# Designing a nanobody against a TilS substrate-binding domain protein

The target is a tRNA(Ile)-lysidine synthase (TilS) substrate-binding domain-containing protein from Cellulomonadaceae.

Target sequence: MVVDVRVLAGALDAVRRRALRLAAVQAGCPAGSLHRVHVLALDALVVDWHGQGPVDLPGGVAARRACGRLFLGPAGPEHDGRQER

Starting nanobody, numbered sequentially: EVQLVESGGGLVQTGGSLRLSCTASGSNANLKYMGWYRQVPGTQYELVAGINIGGTTVYEDSVKGRFTISRDNAKNTLYLQMNSLKPEDTGMYYCAGISSSGKPWSWGQGTQVTVSS

Backbone model:
């Protein structure tokens, strides 16, 4: 999921953080596990950017910023060598 | 129920080009968000490029200007055009995608890209 940072940075804090929360849920985060600490870490990629690495989110999701855009998606393939139940 | 199959990897010299393809098949093959990832074994997965269904893209800083992500919705195919390849681009390249109605993310099995000096 690709999100334009310029659009987010222009929004009021409450609107921006709600949009980031919704984007994380749409990218696969369990809503019940997504807390304020995760939303604020995600928000720092927009309003406090210093070239930091990916933000880990619940549900095996990571958010990363590159070239003025965010990508929210899985940290990597979900596998561990065991059978799927 | 979506199956993703990558192709187009191989061995190429520095400065060369490759085009990776990822074809989606099965139920819900109309993916909303897609991306290319890469990994050198023993390292973390790196996002190379991502794309929304509407065509908005993102690129890792190290590949911007050299790689182009695109999609052909009629063929349910994702592409990665890789130009000016460097040895540090070597790795296993994976296609990933998710539909608005389908979870979790679907992954391909990967295609090897090796760039010789």

All structures and binding outcomes here come from computed predictions of the interface, not from measurements.

## 1. N52→T

The mutation N52→T, in the binder's CDR2, is predicted to weaken binding. In the starting design, N52 packs against the target's V2 and hydrogen-bonds to its backbone. The mutant cannot be placed reliably on the target. Threonine is polar too, but its hydroxyl sits closer to the main chain than the asparagine amide and may not reach the same partner. N52 stays.

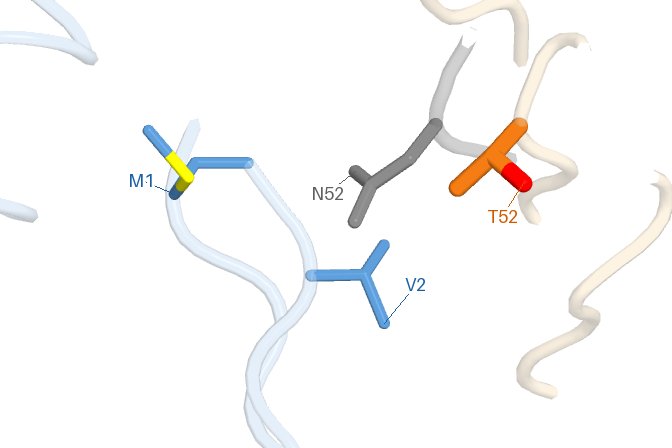
N52→T beside target M1 and V2, with the old side chain in gray, the new one in orange and target residues in blue. Here and below, any dashes link polar atoms that lie close in one sampled model; the text counts only contacts that most of the models share.

## 2. W105→Y

With W105→Y in CDR3, predicted binding is reduced. The tryptophan lies against target G73 and P74 and donates a hydrogen bond to the backbone of target A27. Tyrosine is also an aromatic donor, yet the mutant's pose is uncertain. Its smaller ring and differently placed donor probably cannot make both interactions at once, and W105 is kept.

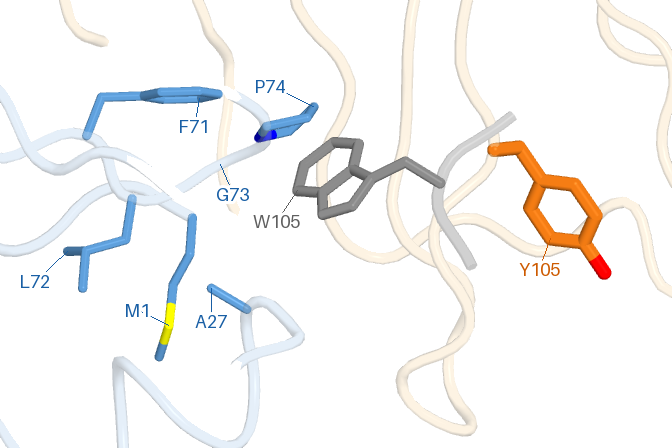
W105→Y laid onto the earlier design's pose, near target A27, G73 and P74.

## 3. W105→Q

At the same position, W105→Q is expected to hurt. Glutamine has an NH group that could in principle reach target A27, but it has no broad ring to lay over G73 and P74. No dependable binding mode emerges, which suggests that a donor alone is insufficient. The starting design remains the best so far.

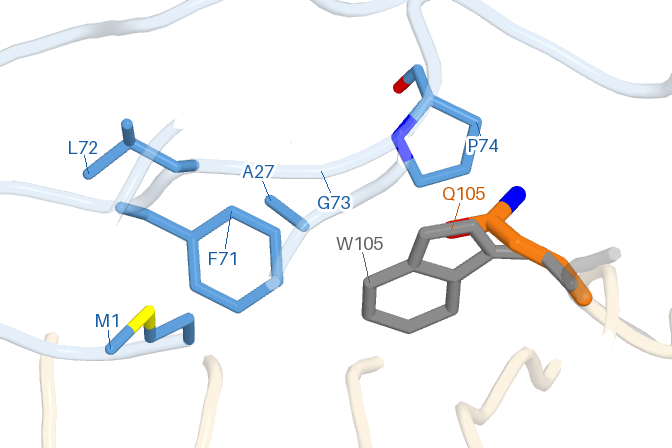
W105→Q laid onto the earlier design's pose, near target A27, G73 and P74.

## 4. T57→N

When CDR2 carries T57→N, the modelled interface improves. T57 hydrogen-bonds to target R69 through its own backbone, and N57 does the same, so the contacts do not explain the gain. A main-chain bond can survive a change of side chain, and an amide is a reasonable neighbour for arginine. N57 is carried forward.

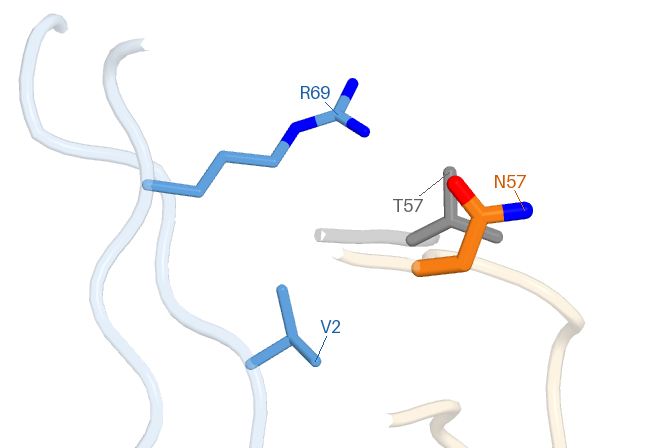
T57→N with target V2 and R69.

## 5. I98→L

The CDR3 mutant I98→L is predicted to bind much more weakly than the best design so far. I98 only grazes Q26 and A27 on a target helix, yet with leucine the complex has no well-defined pose. Such light contacts do not account for so large a loss. The two residues are isomers, so side-chain shape may matter, perhaps in supporting the binder's loop. I98 is retained.

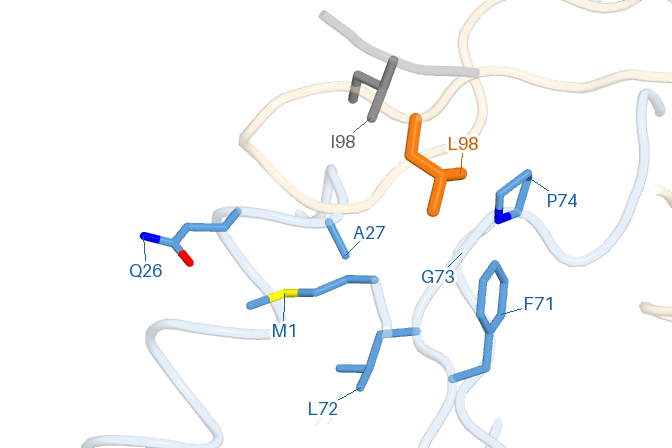
I98→L laid onto the earlier design's pose, near target Q26 and A27.

## 6. N52→R

Introducing N52→R sharply reduces predicted binding. Asparagine's packing and backbone hydrogen bond at target V2 give way to an uncertain pose. Arginine has donors to spare, but they sit at the end of a long, charged side chain that probably fits poorly so close to the target strand. The mutation is dropped.

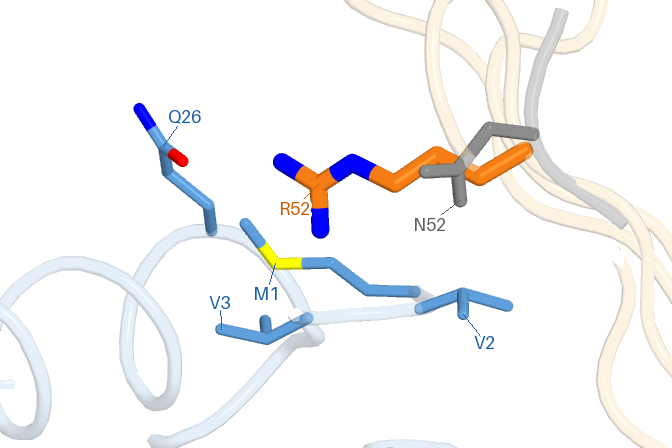
N52→R laid onto the earlier design's pose, near target M1, V2 and V3.

## 7. W105→L

With W105→L, the modelled interface deteriorates severely. Leucine is hydrophobic, but it can neither donate a hydrogen bond to target A27 nor offer a flat face to G73 and P74. The mutant finds no convincing position on the target. Hydrophobicity alone seems unable to replace the indole, so W105 remains.

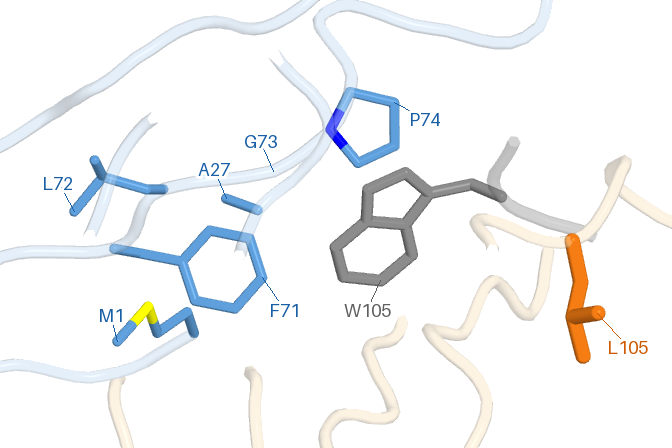
W105→L laid onto the earlier design's pose, near target A27, G73 and P74.

## 8. Y33→V

In CDR1, Y33→V is expected to help. In the best design so far, Y33 packs on target M1. Valine preserves that contact and also meets target F71. A compact, branched side chain may settle against these two nonpolar residues more easily than a long phenolic one. V33 joins N57 in the best design so far.

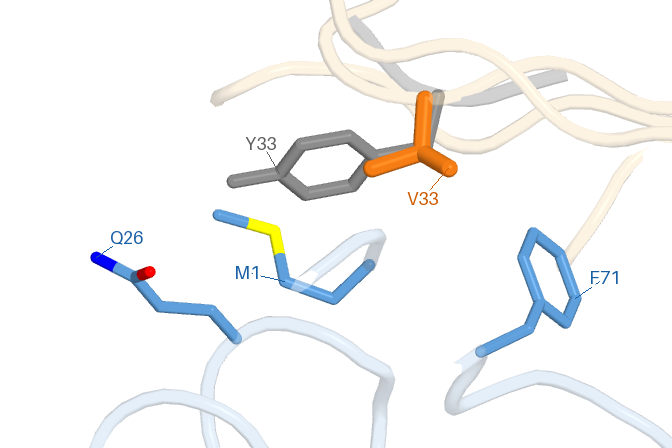
Y33→V with target M1, Q26 and F71.

## 9. W105→S

Predicted binding falls steeply with W105→S. Serine removes the ring that covers target G73 and P74, and it is probably too short to reach the A27 backbone. The pose again becomes unreliable. Aromatic, polar and aliphatic replacements have all fared worse, suggesting that the site needs tryptophan's combination of surface and donor geometry. It is kept.

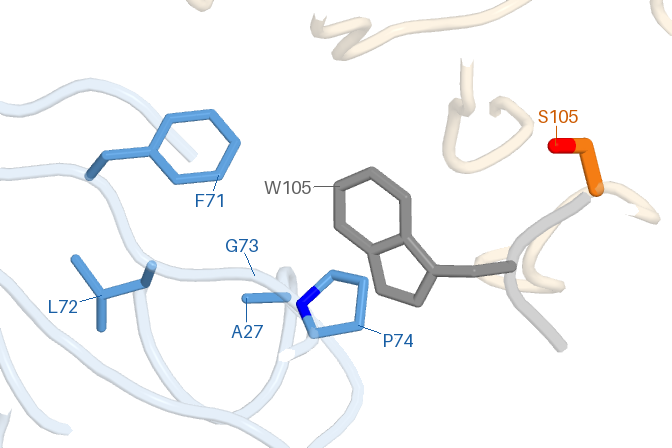
W105→S laid onto the earlier design's pose, near target A27, G73 and P74.

## 10. G50→L

The CDR2 mutation G50→L is expected to hurt badly. G50 makes only glancing contact with target V2 and F71, whose nonpolar side chains might seem good partners for leucine. The mutant, however, has no trustworthy pose. Glycine probably leaves room for those target residues to approach, and leucine would crowd them. G50 stays.

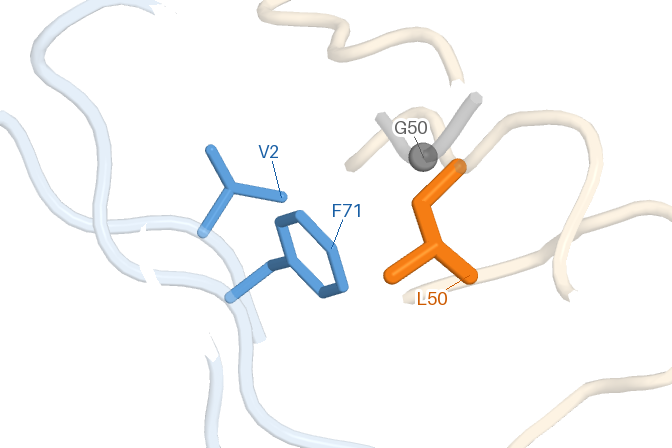
G50→L with target V2 and F71.

## 11. T56→N

With T56→N in CDR2, the nanobody is predicted to bind more weakly. T56 packs on target V2 and R69, whereas N56 merely brushes V2. Elsewhere, binder K103 loses contact with target G28. Threonine's methyl-bearing branch may suit the nonpolar surface of V2 better than an amide does. T56 is retained.

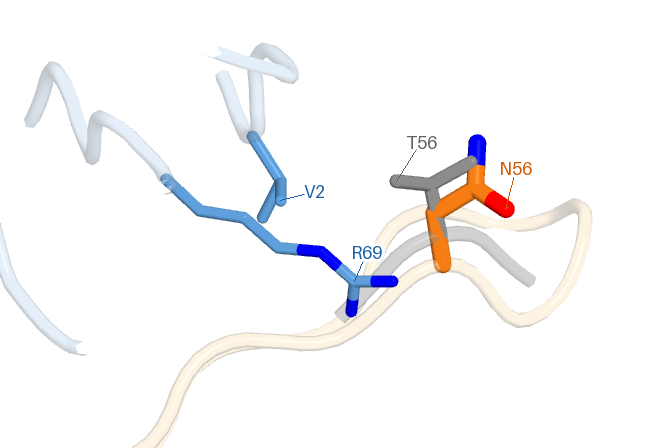
T56→N with target V2 and R69.

## 12. P104→R

For P104→R in CDR3, predicted binding is improved. Proline has no persistent contact with the target, while arginine lightly touches D80 and R82 near the target's C-terminus. Attraction to D80 or a change in loop flexibility could contribute, but the contacts do not settle the cause.

The gain comes even though binder T56 loses its packing on target R69, and binder K103 its packing on target G28. Both contacts also vanished with T56→N, so losing them need not be harmful in itself. R104 is carried forward.

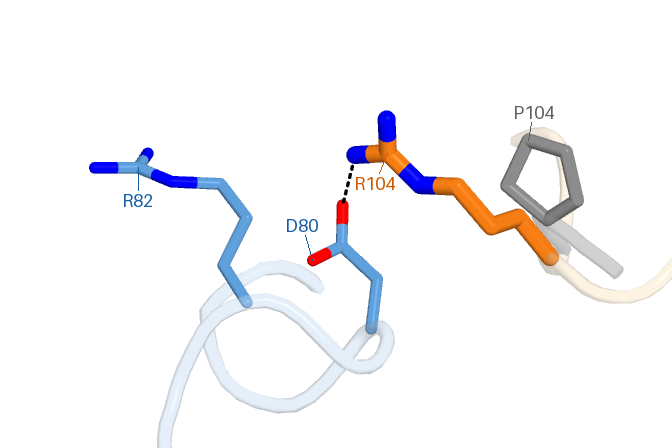
P104→R with target D80 and R82.

## 13. I98→Y

The modelled interface deteriorates with I98→Y. Isoleucine only skims target Q26, A27 and G28, and tyrosine packs more firmly on A27 and G28. At the same time, binder K32 loses both its packing on target Q26 and its hydrogen bond to that residue's backbone. The larger ring may gain its contacts at this neighbour's expense. As with leucine, changing the side chain's shape brings no benefit, and I98 stays.

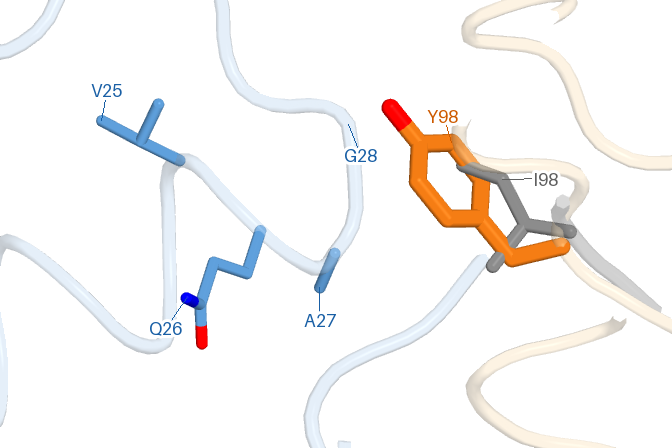
I98→Y with target V25, Q26, A27 and G28.

## 14. R104→Y

R104→Y leaves predicted binding essentially unchanged. Arginine's light contact with target D80 and R82 is replaced by tyrosine packing on G81 and R82. That such different side chains perform alike suggests a tolerant position where positive charge is not essential. The earlier gain may owe something to removing proline. The best design so far keeps R104.

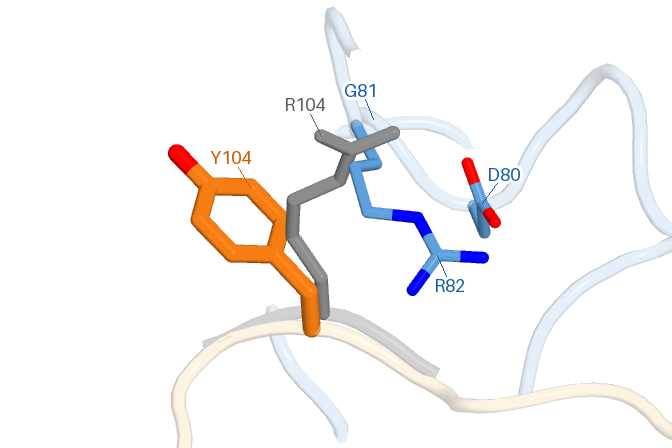
R104→Y with target D80, G81 and R82.

## 15. N52→L

The mutant N52→L is predicted to bind far more weakly. Leucine is close to asparagine in size, but its side chain cannot hydrogen-bond to the backbone of target V2, and no reliable pose is found. Together with the threonine and arginine mutants, this suggests that the site needs a polar group at just the reach asparagine provides. N52 is kept.

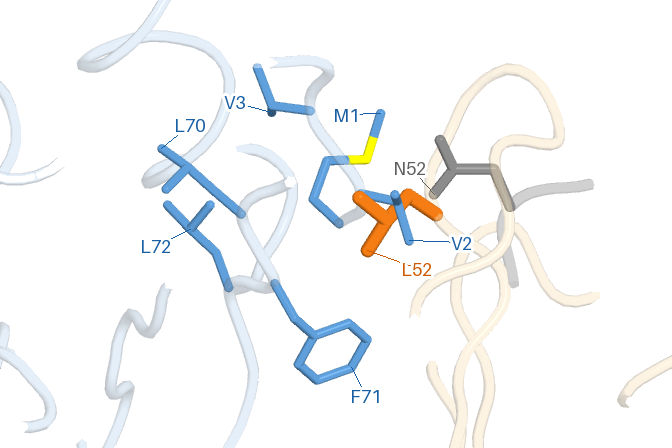
N52→L laid onto the earlier design's pose, near target M1, V2 and V3.

## 16. V58→Y

With V58→Y in CDR2, the nanobody is predicted to bind more tightly. V58 packs on target V2, R69 and F71. Tyrosine keeps these partners and extends to R64, R65, A66 and L70, while binder T56 regains its packing on target R69. This face of the target's strands appears to have room for a ring, which can lie against both nonpolar residues and the aliphatic parts of arginines. Y58 is adopted.

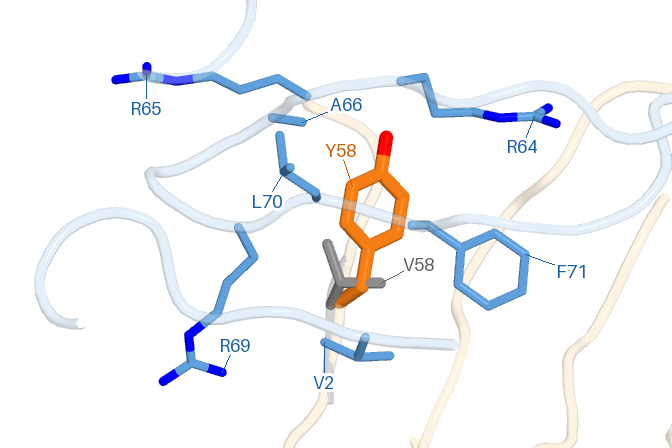
V58→Y with target V2, R64, R65, A66, R69, L70 and F71.

## The final design

The best design overall combines Y33→V, T57→N, V58→Y and P104→R. It is predicted to bind much more tightly than the starting nanobody, and its interface is modelled with confidence.

Final sequence: EVQLVESGGGLVQTGGSLRLSCTASGSNANLKVMGWYRQVPGTQYELVAGINIGGTNYYEDSVKGRFTISRDNAKNTLYLQMNSLKPEDTGMYYCAGISSSGKRWSWGQGTQVTVSS

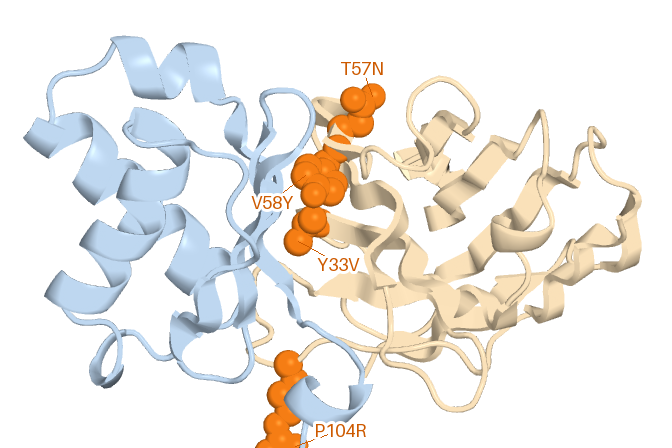
The whole final complex, with the target in pale blue, the binder in pale orange and the side chains that differ from the start as orange spheres.

## What this target wants from a binder

The predictions favor two hydrogen bonds from binder side chains to the target's backbone, each backed by packing. Asparagine at position 52 serves target V2, while tryptophan at 105 bonds to target A27 and covers G73 and P74. Every replacement tried at either position reduces predicted binding.

Along the target's strands, the predictions favor side chains sized to the available space: valine at 33 against M1, glycine at 50 near V2 and F71, threonine at 56 against V2 and R69, and tyrosine at 58 across the surface from R64 to F71. Asparagine is preferred at 57, where the final model shows a further hydrogen bond to target R69 alongside the main-chain one. In CDR3, isoleucine is favored at 98, and position 104 accepts arginine or tyrosine.

Other binder residues support the modelled interface, though they are not varied here. K32 and Y37 hydrogen-bond to the backbones of target Q26 and P74, respectively. Framework Y45 and W107 pack on target G76 and P77, L47 on target R64 and F71, and K64 on target C67.

The predictions argue against replacing N52 or W105, adding bulk at 50, putting asparagine at 56, or exchanging I98 for leucine or tyrosine. They also caution against judging a position by its direct contacts alone, since G50 and I98 hardly touch the target, yet a leucine at either causes a large loss of predicted binding.